Researcher: The target is a nucleotidyltransferase domain-containing protein from Sphingomonas solaris.

Target sequence: MLRRSPDPCAAVTFGAMCEQIKTAIAESLKSHPSVASAWGFGSFFRGEDYHDIDILVVIEATNGRLLDISRAIRTTLLRIEHTIGTSIDLIILTETEFESRPLRDMDQLVRITA

Starting minibinder: RRFLRRLRRFLRRFPDFNPGFPILRRELESLYREVQANPEEAEEMIEDLDYFISEEFFEEISEEEGEDYEELNENKEKIKAALAELRARVAALQ

In silico complex, binder last:
């Protein structure tokens, strides 16, 4: 069960809600030039029951600033949590790590960024 | 139990030890910096780390996921050592 709503006027189809969330994340990440791509995964993006939204952000490896960049991205996405009312479970990988396909569900990624 | 949920999900998503362990260590450093910035969260972090150090997580994974997490479970002592290191660093902030 994706969700239940007792108010029909408040109901949003999963497709429309998913696109709104993808757009919000994509827009927020534009302020982070190190972001190479962003992807959705997990139960939310598979259309299944969910408790949070799983997001993968891939960043360009930079000269020892990986933790600072990751912290900044994480702060940005925490602000989105308040707007969408759902927790974001964030994974940040470098491009090299992403190429190694370390995640369990690497074949089921939904692209968020262009 | 914010940290427990975050660490549990992280470990379930990286079943292969070799590519997963360096990423775990970076995640642990990120968690340390969060508590360093918000020391009031140290007690909760320690409680959550004790769950993973105490075997409960690895027993659950072994029962539920079987073969998918074999490599992770085979290296659990190395993972626990990294968690214990984080625990000690967080305790020192108090």

Modeller: All structures and outcomes here are computed predictions, and none has been tested experimentally.

Researcher: What does R26->N do in the binder's second helix?

Modeller: Predicted affinity decreases sharply. R26 lies against the target's L66 and L67, hydrogen-bonds to the I92 backbone and forms a salt bridge with E97. With asparagine, the binder cannot be placed reliably. The short, neutral side chain probably lacks both the reach and the charge for this site.

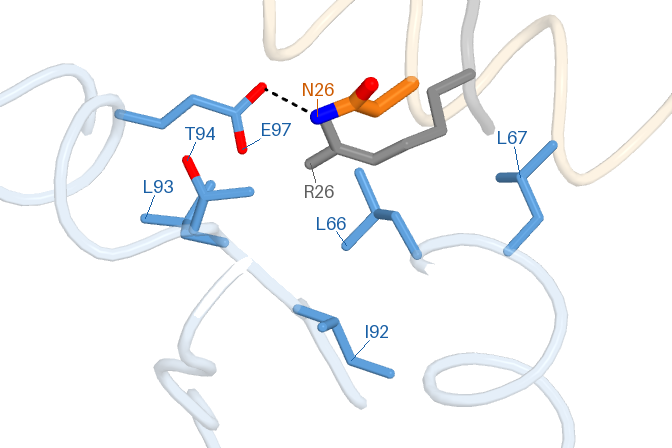
R26->N beside the target's L66, L67, I92 and E97, with the old side chain gray, the new one orange and target residues blue. Only one of the repeated predictions is pictured each time, with dashes for its possible hydrogen bonds; the text follows the consensus of the predictions, so the two can differ.

Researcher: And R9->V, in the first helix?

Modeller: It is predicted to weaken binding. Valine touches the target's D89 and I91 but gives up arginine's salt bridges to D52 and D89. The binder's P19 and I23 also lose contact with target P102. A small hydrophobic group seems insufficient compensation.

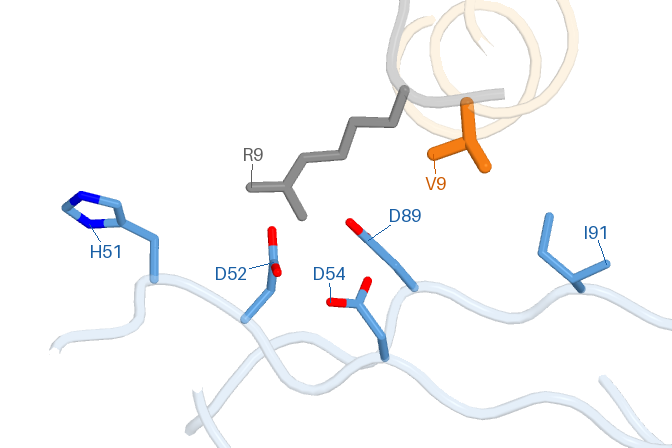
R9->V with the target's D52, D54, D89 and I91.

Researcher: What about R13->K, F14->V and N73->F together?

Modeller: The design ranks about level with the parent sequence, which stays. Lysine keeps the salt bridge to target D54 and the backbone hydrogen bond to R104, but loses D89 and I91. In the binder's loop, F14 covers the target's hydrophobic I91, L93, P102 and L103, whereas valine reaches only P102. Position 73 has no steady target contact either way. The contacts don't explain why these losses are tolerated.

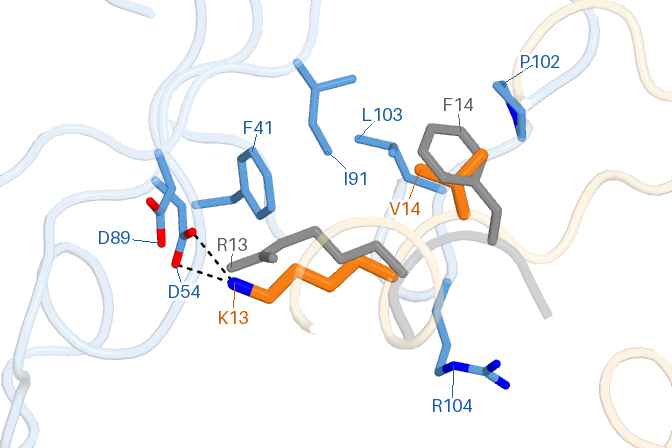
R13->K and F14->V with the target's F41, D54, D89, I91 and P102 to R104.

Researcher: Suppose the changes are F14->Q, E65->N and D68->L.

Modeller: Predicted affinity decreases. Polar glutamine only grazes the target's P102 to R104 loop. The binder's E65 and D68, in its fourth and fifth helices, both lose salt bridges to R104, though L68 rests against it and binder E71 forms a new bridge. Either the lost hydrophobic cover or the lost charges could be responsible.

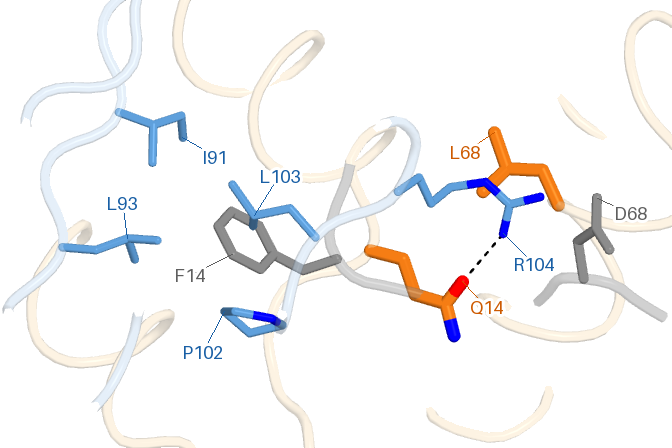
F14->Q and D68->L with the target's I91, L93 and P102 to R104.

Researcher: How do F14->M, R33->M and E65->F fare?

Modeller: Predicted binding is essentially unchanged, and they are not kept. M14 retains the target's P102 and L103, suggesting that a flexible hydrophobic chain can serve here. M33 trades target L67 and a salt bridge with D68 for contact with R71, while F65 loses the bridge to R104.

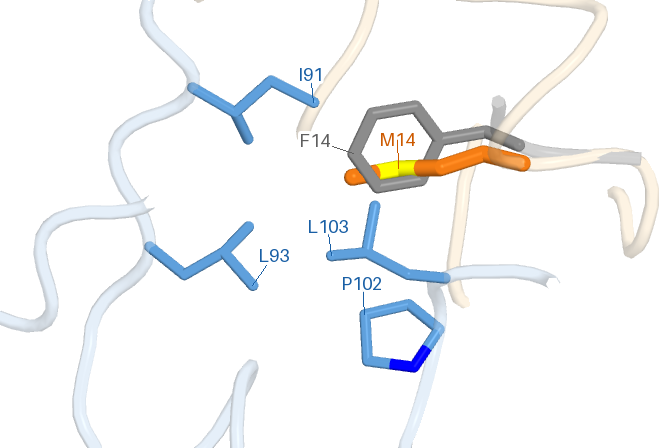
F14->M with the target's I91, L93, P102 and L103.

Researcher: What happens with R26->A, E65->D and Y69->I?

Modeller: The design ranks far lower, with no dependable placement on the target. Alanine cannot supply R26's salt bridge or side-chain hydrogen bond, and isoleucine lacks the hydroxyl of Y69, which hydrogen-bonds to target R104. The first step makes losing R26 the likely cause, but the other changes may contribute.

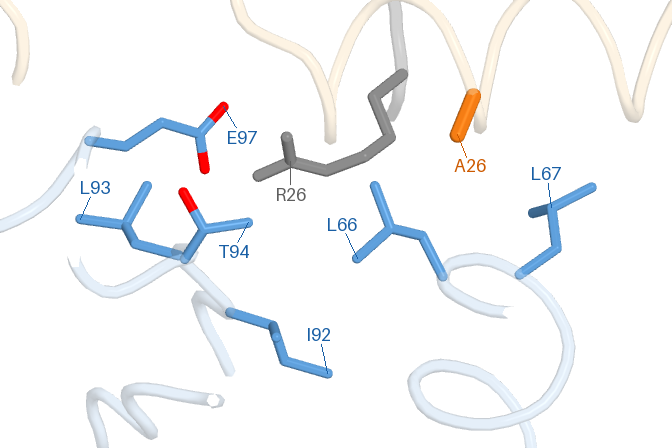
R26->A with the target's L66, L67, I92 and E97.

Researcher: And R5->K, F14->A and Y69->K?

Modeller: These are predicted to impair binding severely. K5 loses the salt bridge to target D52, A14 leaves the hydrophobic patch and merely brushes R104, and K69 no longer holds R104, whose charge it shares. The binder's E65 loses its bridge to R104 too. Several attachments go at once, so no single change can be blamed.

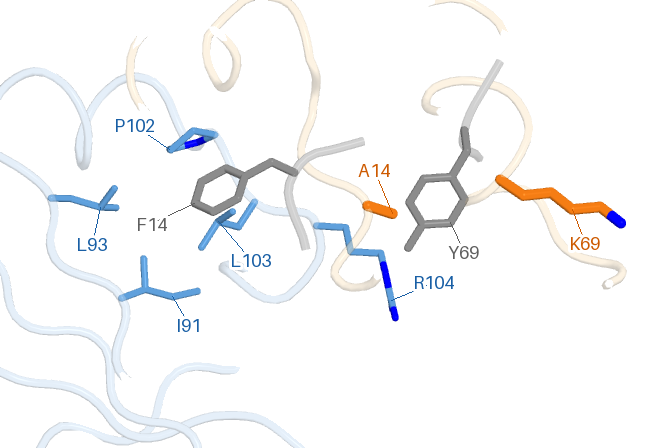
F14->A and Y69->K with the target's I91, L93 and P102 to R104.

Researcher: What does L4->F do in the first helix?

Modeller: Predicted affinity increases, and F4 enters the parent sequence. Neither side chain touches the target consistently, so the contacts offer no explanation. The larger ring might help the binder's own packing.

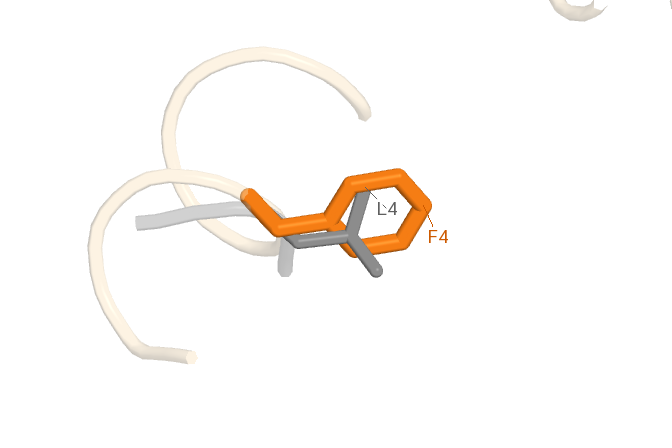
L4->F, with no target residue close enough to be drawn.

Researcher: How about E29->A, in the second helix?

Modeller: This step is predicted to weaken binding greatly. E29 rests against target L67, which alanine scarcely reaches, and binder E65 loses its salt bridge to R104. Glutamate's carbon chain may provide useful cover for the leucine, although the drop is large for so little lost contact.

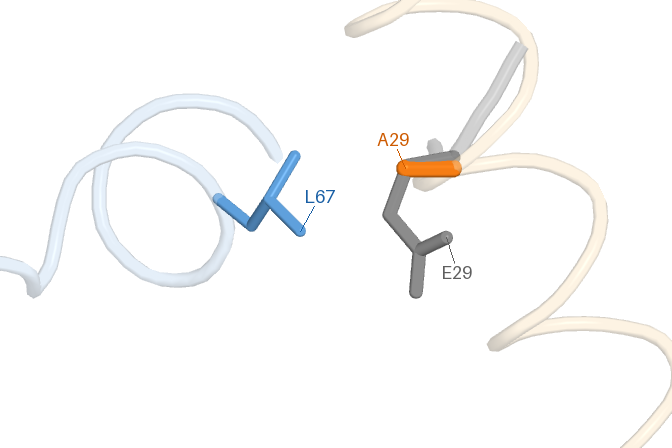
E29->A with the target's L67.

Researcher: And E34->L, farther along that helix?

Modeller: It ranks far below the parent sequence. E34 only skims target R74, and leucine makes no lasting contact. Elsewhere, binder R13 loses target I91 and binder F14 loses L93. A negative charge near R74 may help position the helix, but that is an inference.

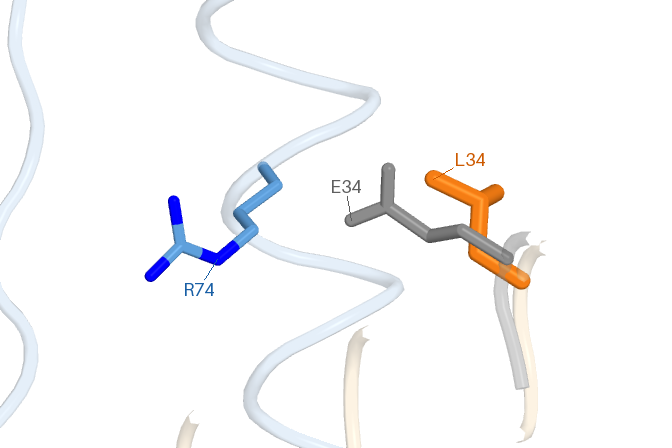
E34->L with the target's R74.

Researcher: What comes of R9->F, R13->K and S30->L?

Modeller: Together they are predicted to improve binding, and all are carried forward. F9 gives up salt bridges to the target's D52, D54 and D89 but spreads across F41, D54, D89 and I91, a broader footprint than valine's. K13 keeps its backbone bond to R104 and pairs with D105 instead of D54 and D89. Where S30 hardly reaches target L67, leucine meets L67, S70 and R71. Added hydrophobic contact plausibly helps, though this step cannot divide the credit.

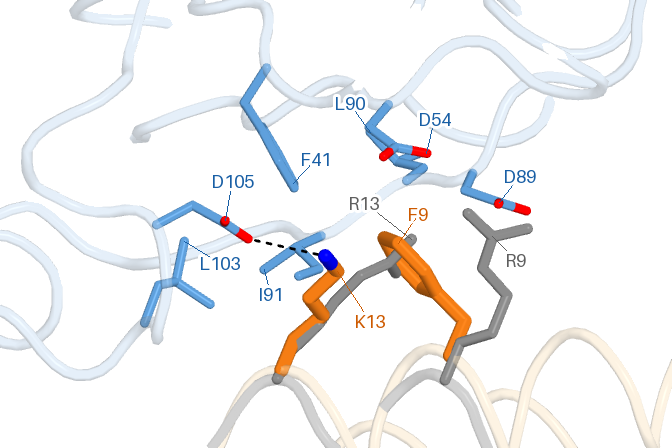
R9->F and R13->K with the target's F41, D54, D89, L90, I91 and D105.

Researcher: What about F14->N, I23->L and L30->N?

Modeller: Predicted affinity falls steeply. L23 preserves isoleucine's contacts with the target's L93, E97 and P102. However, N14 keeps only L103 and N30 only L67, and binder R5 loses its bridge to D52. Small polar side chains probably cover these surfaces poorly.

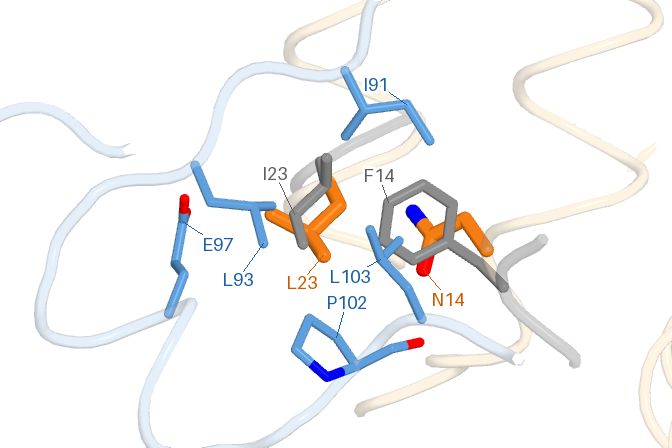
F14->N and I23->L with the target's I91, L93, E97, P102 and L103.

Researcher: And F14->M, P15->G and E65->L?

Modeller: This design ranks higher and becomes the parent sequence. M14 keeps the target's P102 and L103, while L65 gives up the salt bridge to R104. Backbone hydrogen bonds appear from the binder's R12 and M14 to R104, and from G15 and D16 to P102. Glycine is flexible and has the amide hydrogen that proline lacks, so it may let the two loops fit together, though its effect is not isolated.

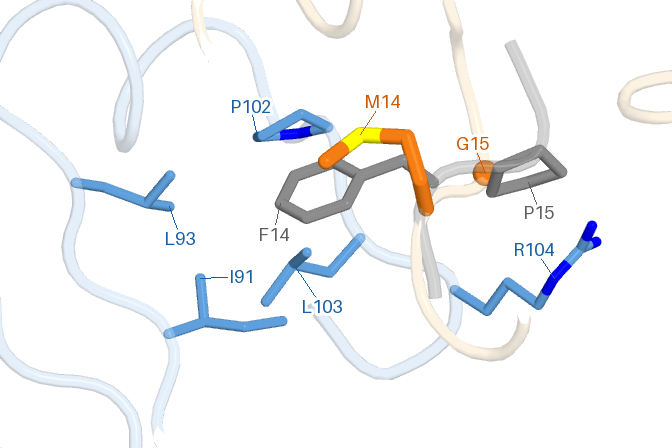
F14->M and P15->G with the target's I91, L93 and P102 to R104.

Researcher: How do R12->N, R26->V and L30->E compare?

Modeller: They are predicted to weaken binding substantially. N12 keeps the backbone bond to target R104, and E30 gains a hydrogen bond to S70 and a salt bridge to R74. V26 still touches L66 and L67 but loses I92 and E97. As with asparagine and alanine, this suggests that arginine's polar tip matters.

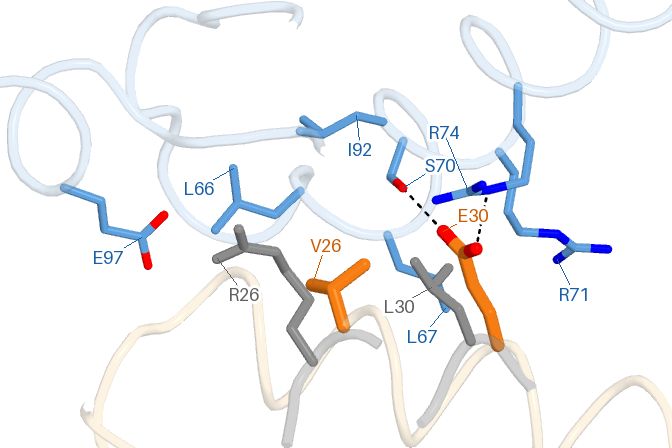
R26->V and L30->E with the target's L66, L67, S70, R71, R74, I92 and E97.

Researcher: What about L30->T, L65->Y and D68->E?

Modeller: Predicted affinity decreases. Y65 settles against target R104 and E68 adds a salt bridge to it, but binder M14 loses its backbone bond there, and T30 has only a glancing contact with L67. The extra side-chain contacts at R104 apparently do not make up for those losses.

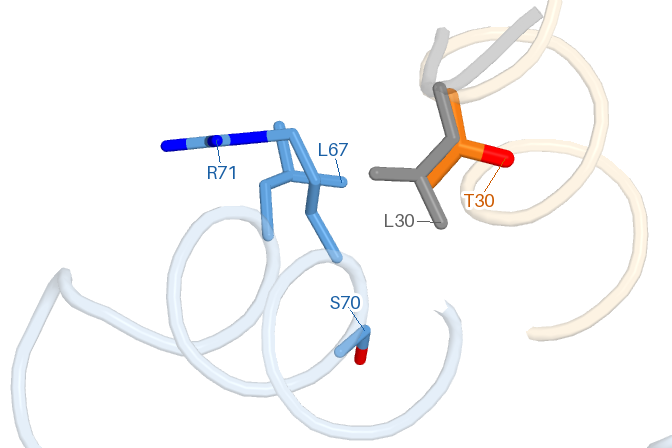
L30->T with the target's L67, S70 and R71.

Researcher: What if the only change is F9->R?

Modeller: The design ranks much lower. Arginine restores a salt bridge to target D52 but abandons F41, D54, L90 and I91. The binder's R5 and K13 also lose bridges to D89 and D105, respectively. This isolates position 9: in this parent sequence, the predictions prefer an aromatic ring despite the surrounding acids.

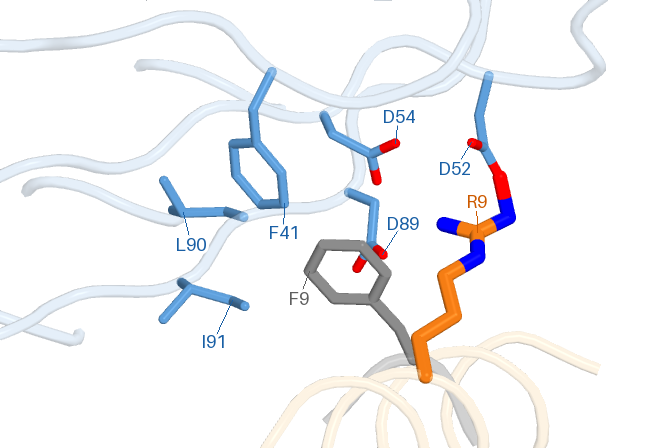
F9->R with the target's F41, D52, D54, D89, L90 and I91.

Researcher: And N18->D, early in the second helix?

Modeller: Predicted affinity holds about steady, so N18 stays. Neither residue engages the target consistently, which fits the indifference to added charge.

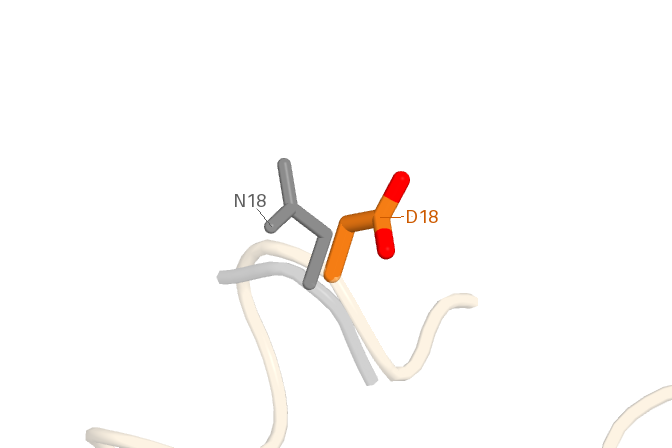
N18->D, with no target residue near enough to be drawn.

Researcher: What do M14->N, P19->H and D68->W do?

Modeller: They are predicted to impair binding. N14 retains only faint contact with the target's P102 to R104 loop, H19 keeps S100 but loses P102, and W68 leans on R104 without the earlier backbone hydrogen bond. A looser grip on that loop is the likely reason.

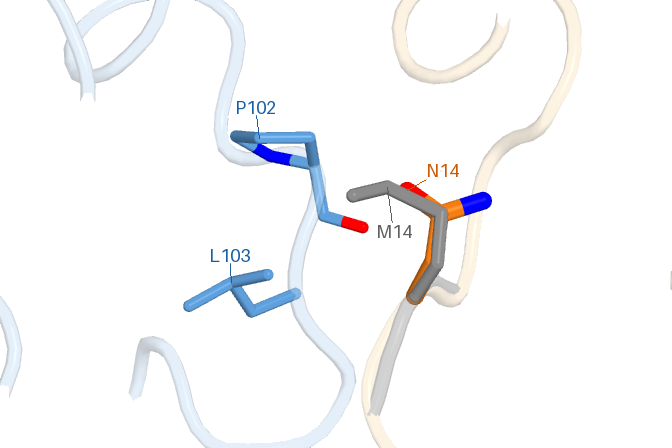
M14->N with the target's P102 and L103.

Researcher: Which design is best overall?

Modeller: The one carrying L4->F, R9->F, R13->K, F14->M, P15->G, S30->L and E65->L. It ranks far above the start, with a confidently predicted interface.

Final sequence: RRFFRRLRFFLRKMGDFNPGFPILRRELELLYREVQANPEEAEEMIEDLDYFISEEFFEEISEELGEDYEELNENKEKIKAALAELRARVAALQ

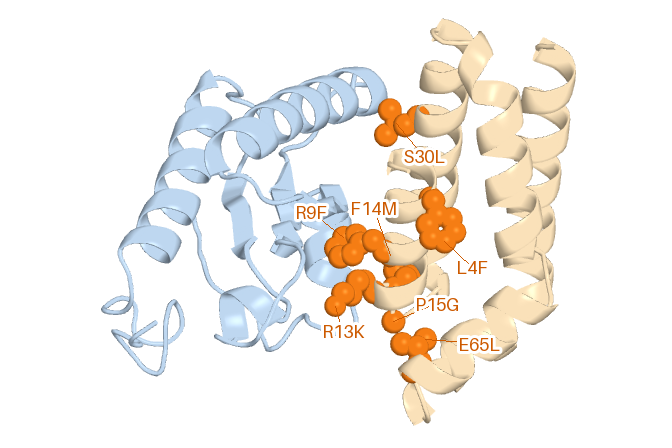
The whole final complex, with the target pale blue, the binder pale orange and side chains that differ from the start as orange spheres.

Researcher: What does this target want from a binder?

Modeller: The predictions favor arginine at binder position 26, spanning the target's L66, L67, I92 backbone and E97. They favor an aromatic ring at 9 against F41 and I91, flanked by positive charges at 5 and 13 for the target's aspartates.

Along the target's P102 to R104 loop, they favor a hydrophobic residue at 14 and backbone hydrogen bonds, seen with glycine at 15, with P19 and I23 also covering P102. On the target's helix, the favored arrangement puts E29 and L30 against L67 and E27 against R74. F4 and E34 are preferred too, for less clear reasons.

The predictions argue against shortening the side chain at 26, replacing E29 with alanine or E34 with leucine, and putting valine or arginine at 9. Polar residues at 14 or in place of L30 also accompany lower predicted affinity, although always alongside other changes.